# Fitting a helical minibinder to carbon monoxide dehydrogenase subunit G

A phenylalanine on a helix of the target, carbon monoxide dehydrogenase subunit G, meets both helices of this 65-residue minibinder. Beside it runs a largely hydrophobic groove that holds the binder's helix 2. No experiment stands behind these structures or outcomes; all are predictions.

Target sequence: MDMNGSERIEAPVETVWQALNDPEILRQAIPGCESLDKTSDTAMTAKVVLKIGPIKAKFEGAVELQNLNPPHSYTIAGEGKGGLAGFAKGGADVSLEADGPDATILTYTVKAEVGGKIAQLGSRLIDSTSKKLAGEFFSKFGAIVAGGGADGEPQTA

Starting binder: SKRLLRFLISASKFLIRILEEAEEELKKENGGDEEKVKEKMQALMAFFIFFYFFFAAIAMIASNN

Predicted complex (target, then binder):
Amino acid sequence: MDMNGSERIEAPVETVWQALNDPEILRQAIPGCESLDKTSDTAMTAKVVLKIGPIKAKFEGAVELQNLNPPHSYTIAGEGKGGLAGFAKGGADVSLEADGPDATILTYTVKAEVGGKIAQLGSRLIDSTSKKLAGEFFSKFGAIVAGGGADGEPQTA
Amino acid sequence: SKRLLRFLISASKFLIRILEEAEEELKKENGGDEEKVKEKMQALMAFFIFFYFFFAAIAMIASNN
């Protein structure tokens, strides 16, 4: 699975940039998260059990930050296992480029390899759903960062 | 940051909605074969949990609030 995109964020590049600090935020944010542990300053693991209706899926995964170049770019590498469902493994390159003093272009390139039952789903369903989720995710992320302004103060309040 | 946490929770709800929509499509495609729908749904859930975890980690790194 290959995916790329960009998002223009109405905030300075330094405002968009942040180092990974607090696994408790991710622990609360990941639906079905049973555990999340930082294994180093740049790496973490998670165990998740998600239930949708009567269907239950387990996931164990890890991510690691690489090639950190604050406030401009980084690479994240990740892998996960869904038990009998299969596995996923991949990476993303993320870059932030200033678009003047008050805006940033966030660009991402994702490459992922899937195996087992996940690979049997076919690329069309995976790709279309991935693009939908990524688009919504980064669009909302950009709005939150821009709407928050400096120090997180709401601009729309 | 409280704003980042609210964003991530909102994004997780969107993930769940997308998976629920995908389940309905799988039910249509598989003609009520509940075991096949379950198997495909488990695979889809596992992949998108990974995808969400991966993107949430990206967002924490890219956020300064």

That phenylalanine is target F137. Each round is compared with the parent sequence, the best design so far. Replacements are always in the binder, and the residues they touch belong to the target.

## Helix 2 in the groove

Binder F54 lies against target strand residues I76, A77, G78, G91 and A92. What verdict would you give F54I?

Favourable; predicted binding goes up, and I54 is kept. Isoleucine only grazes V63, I76, G78 and A92, so the gain may reflect relief of crowding against the sheet.

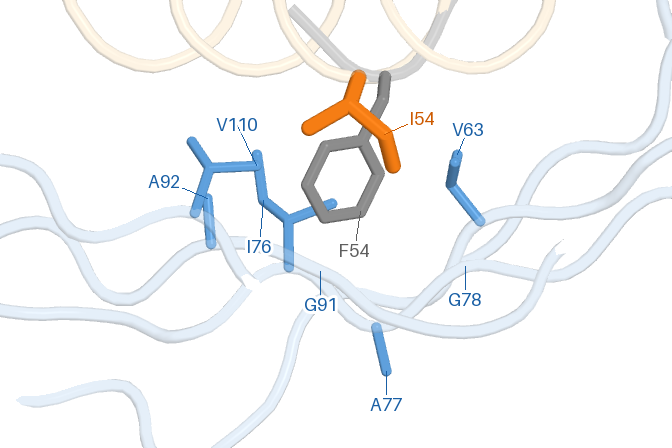
F54I beside target I76, G78 and A92, with the old side chain gray, the new one orange and target residues blue. These views use one predicted model apiece and draw its polar contacts as dashes; the text follows the consensus of the predictions, so the two can differ.

Binder A46 brushes G82 and I118, while F48 rests on I126, T129 and S130. Is A46V with F48L harmful or helpful?

Helpful, the prediction suggests, and both carry forward. V46 settles against G82 and I118, and L48 retains T129. Valine may fill spare room while leucine eases a tight spot, but neither is tested alone.

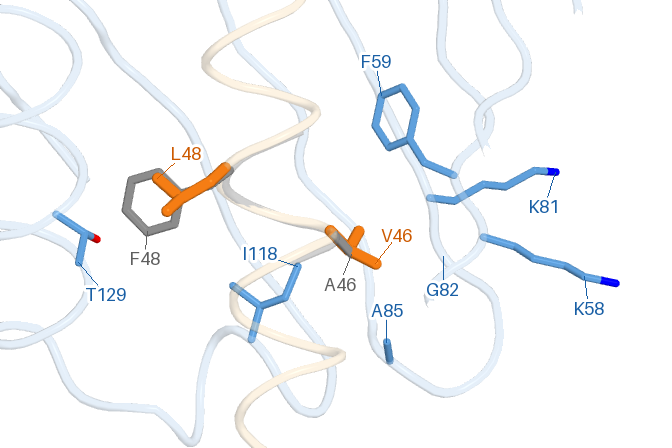
A46V and F48L near target G82, I118 and T129.

Binder A62, at the end of helix 2, lightly touches W17 and Y74. Does A62N gain or lose affinity?

Neither; predicted affinity is about the same, and the parent sequence stays. Asparagine only skims W17, Q18 and N21, apparently finding no steady partner for its amide.

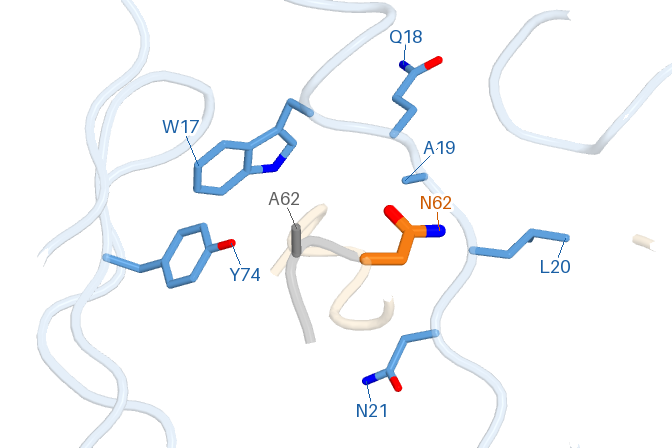
A62N near target W17, Q18 and N21.

Binder A57 sits loosely by L26, V63 and I76. What happens to binding with A57V?

Modelled binding increases, and V57 is kept. It presses on I76, probably filling a hydrophobic gap, although binder I58 loses its backbone hydrogen bond to Y74.

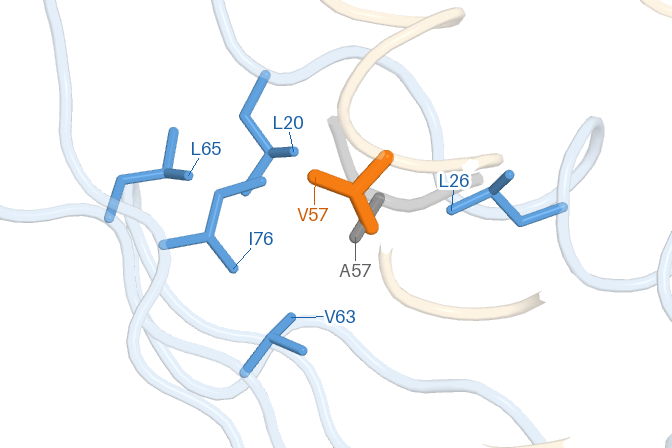
A57V among target L26, V63 and I76.

## Helix 1 and the ends of helix 2

Binder R6, on helix 1, has no lasting contact with the target. How would you judge R6H?

Neutral; computed binding is essentially flat, and R6 stays. Histidine finds no steady partner either, which likely explains the indifference.

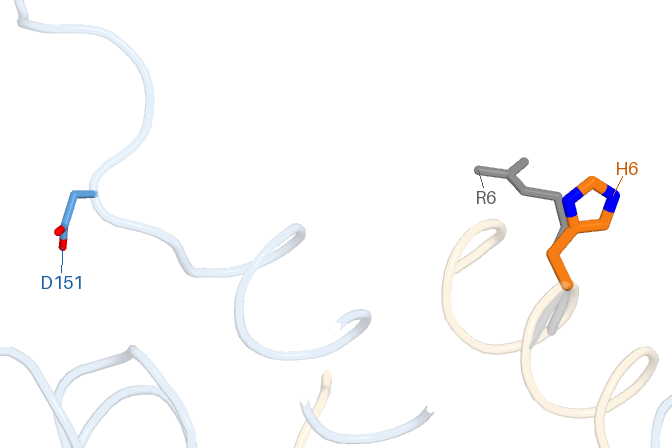
R6H with target D151.

Binder K38 leans on I55, and A62 now meets F141. Do K38L and A62N together hurt or help?

They are predicted to help, and both are kept. L38 still meets I55. N62 hydrogen-bonds to Y74 and the V16 backbone while nestling against L106 and F141. Those bonds plausibly contribute, but A62N alone is neutral in the earlier parent sequence, so the credit is uncertain.

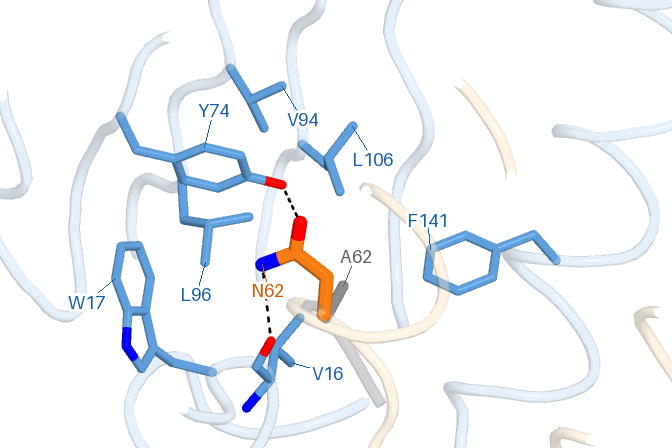
A62N among target V16, Y74, L106 and F141.

Binder F7 touches F137, K140, F141 and I144; I18 touches T129, K132 and L133; L19 touches I52; and I49 touches V48, L50 and F59. Is affinity gained or lost with F7L, I18V, L19I and I49V?

It is predicted to be lost, and the set is dropped. I19 keeps I52, but L7 loses F137, V18 loses K132 and L133, and V49 loses L50. The smaller side chains probably leave hydrophobic surface uncovered.

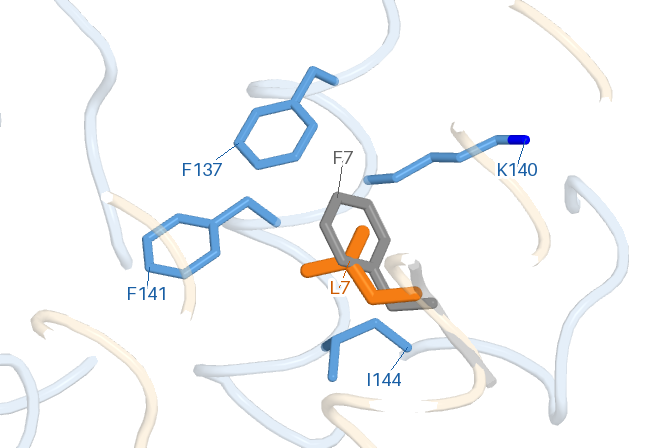
F7L beside target F137, K140, F141 and I144.

Binder E20 grazes I52, A22 grazes L125, K40 rests on L121, and N62 bonds to V16 and Y74. What follows from E20R, A22S, K40L and N62R?

Predicted binding decreases sharply, so none is kept. R20, S22 and L40 hold similar contacts, whereas R62 loses the hydrogen bonds and only brushes T15, V16, Q18 and V145. Arginine may be too long for this niche, though the other replacements could share the blame.

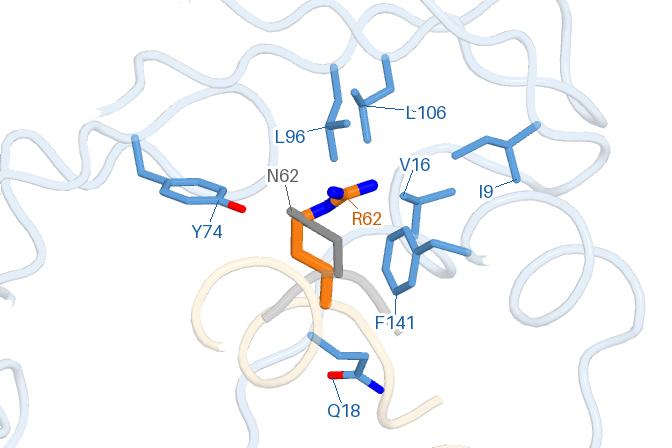
N62R near target V16, Q18 and Y74.

Binder L4 meets I25 and L5 meets Q28 and A29, while A56 skims L26 and F137 and the terminal N65 skims Q18. What is your verdict on L4Y, L5F, A56V and N65L?

Unfavourable; expected binding goes down, and the parent sequence stands. Y4 moves to I144, F5 meets I25 and Q28, L65 reaches L68, and V56 stays in light contact. Binder I61 loses its backbone hydrogen bond with Q18, so the added bulk may disturb how helix 2 sits.

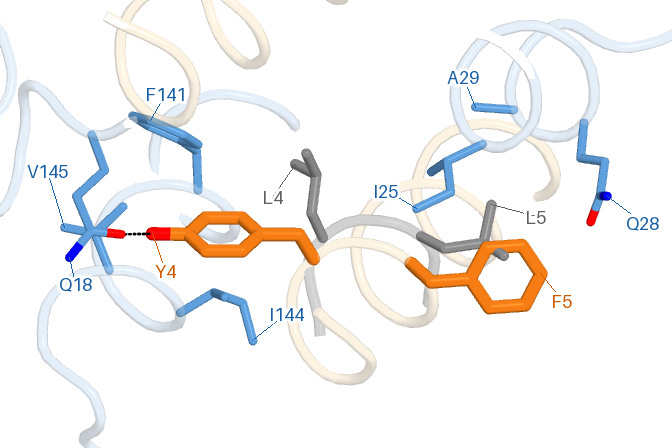
L4Y and L5F near target I25, Q28 and I144.

## The sheet and the groove's rim

Binder I9 brushes A29, and F50 lies against F59, G78, E79, A88 and K89. Is I9F with F50H harmful or helpful?

Neither, by prediction, and the pair is set aside. F9 has no steady contact. H50 keeps most of the ring's contacts and hydrogen-bonds to the G90 backbone, perhaps offsetting its lower hydrophobicity.

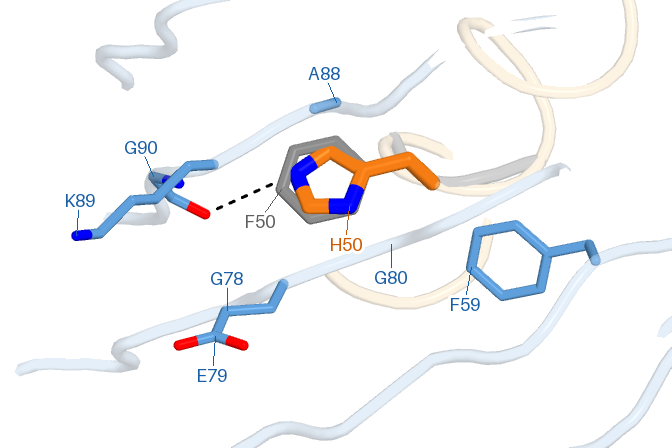
F50H beside target F59, A88 and G90.

Binder S12 touches P31, F14 touches E136 and K140, L38 touches I55, and F50 lies on the sheet. Does a variant with S12G, F14T, L38K and F50Y gain or lose affinity?

It gains predicted affinity and becomes the parent sequence. Y50 stays against F59 and hydrogen-bonds to the backbones of G91 and K111. G12 loosens on P31, T14 retains E136, K38 retains I55, and binder R17 gains a salt bridge to E136. Tyrosine's hydroxyl is a plausible contributor, though its effect is not isolated.

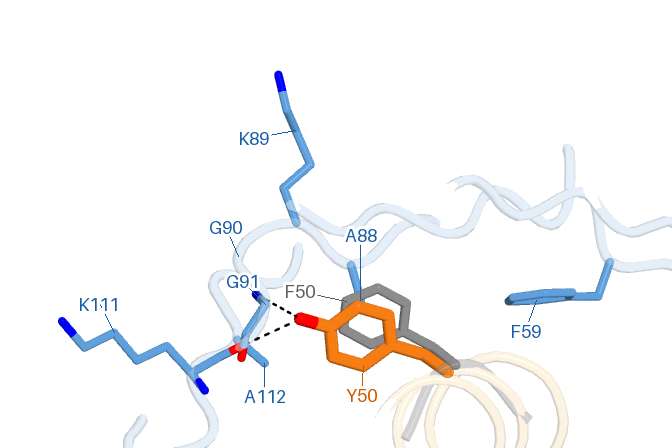
F50Y among target F59, G91 and K111.

Binder L44 contacts L121, L125 and T129, while M45 contacts L50, K51, I52, I55 and A57. Suppose L44E and M45E are introduced: what happens?

Modelled binding falls steeply, and both are discarded. The binder shifts position, leaving E44 grazing G82, L84 and A85 and E45 without a steady partner. Burying carboxylates against these hydrophobic surfaces is probably too costly.

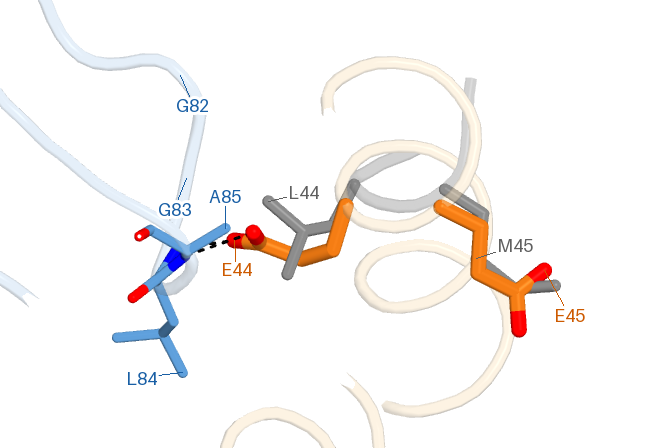
L44E and M45E near target G82, L84 and A85, with the old binder laid onto the new pose.

Binder L44 again starts against L121, L125 and T129, and Y50 bonds to G91 and K111. How would you rate L44F with Y50D?

Strongly unfavourable; predicted binding drops a long way, and neither is kept. F44 preserves leucine's partners, but D50 loses the hydrogen bonds and retains only F59 and A88. A short, charged side chain in the ring's place seems the likelier cause.

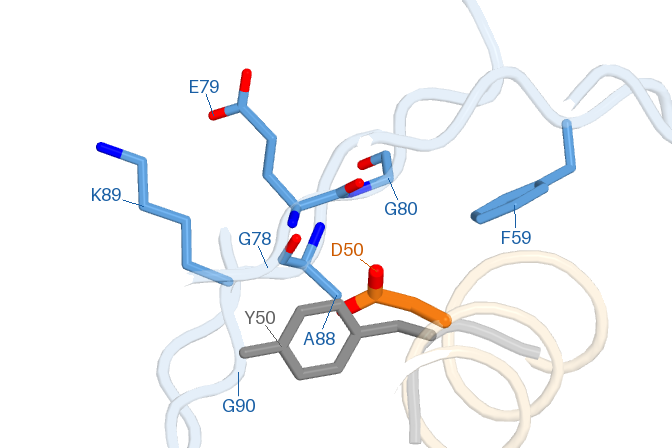
Y50D beside target F59, E79 and A88.

## Around the target's helices

Binder A56 lightly touches L26 and F137. Is A56V alone harmful or helpful?

Harmful, according to the prediction, so A56 stays. Valine makes firmer contact with both residues, which does not explain the loss. It may crowd the helix outward, since binder L48 loses contact with L133.

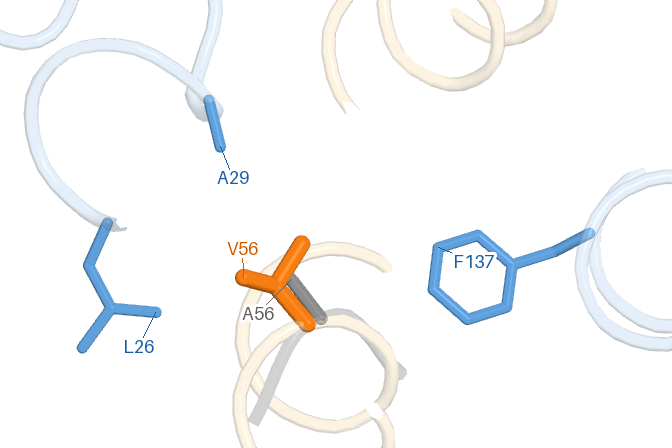
A56V near target L26, A29 and F137.

Binder R6 still lacks a steady partner. Does R6H gain or lose affinity in the present parent sequence?

Neither; computed affinity is roughly conserved, and R6 remains. Histidine again makes no lasting contact, suggesting that this position lies outside the interface.

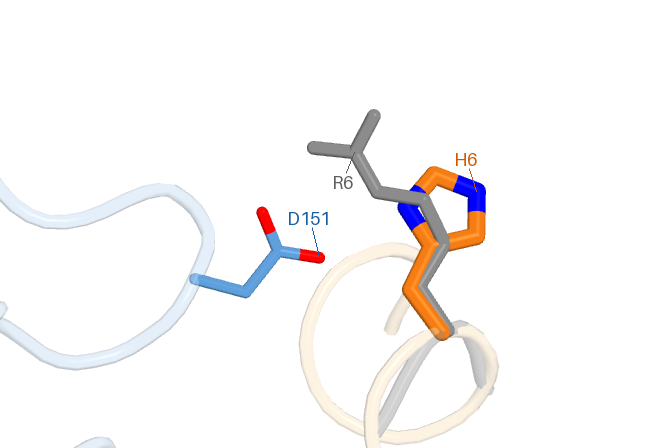
R6H shown with target D151.

Binder L48 meets T129, S130 and L133, while F55 sits among M3, V110, L133, A134, F137 and F138. What do L48Y and F55Y do to binding?

Predicted binding decreases, and the pair is dropped. Y48 hydrogen-bonds to T129 and S130 but loses L133, and Y55 loses M3. Extra bulk at 48 or a buried hydroxyl at 55 may outweigh the new bonds.

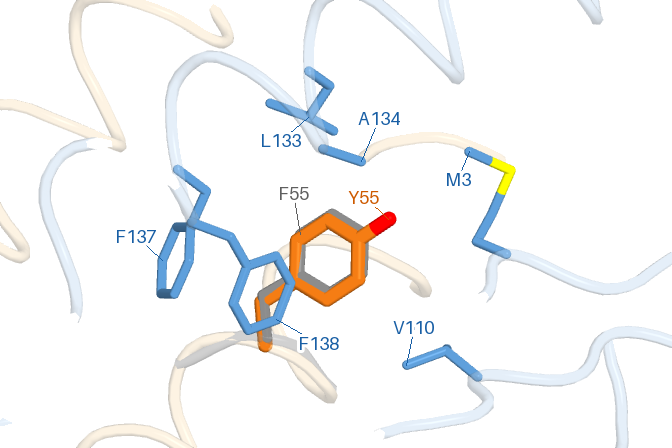
F55Y among target M3, V110, F137 and F138.

## The whole interface

The best design carries S12G, F14T, A46V, F48L, F50Y, F54I, A57V and A62N, with lysine back at 38. It is predicted to bind far better than the start, through a confidently modelled interface.

Final binder: SKRLLRFLISAGKTLIRILEEAEEELKKENGGDEEKVKEKMQALMVFLIYFYFIFAVIAMINSNN

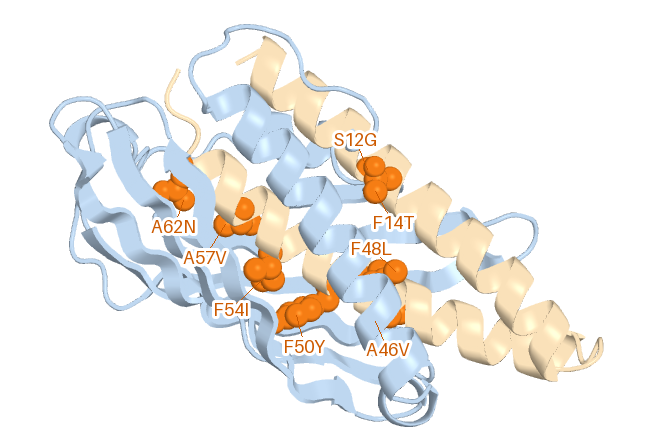
The final complex, with the target pale blue, the binder pale orange and side chains that differ from the start as orange spheres.

The predictions favour a hydrophobic helix 2, with binder L44, M45 and I49 along the groove and F47, F51, F53 and F55 providing broad aromatic contact. On helix 1, F7 and I18 cover the target helix bearing F137. Size preferences are local: isoleucine over phenylalanine at 54, valine over alanine at 57, but alanine over valine at 56.

Grouped replacements suggest, less firmly, valine at 46, leucine at 48, a ring at 50 (preferably tyrosine) and a hydrogen-bonding asparagine at 62. They argue against acidic residues at 44, 45 and 50, arginine at 62, tyrosines at 48 and 55 together, and shrinking 7, 18 and 49 together.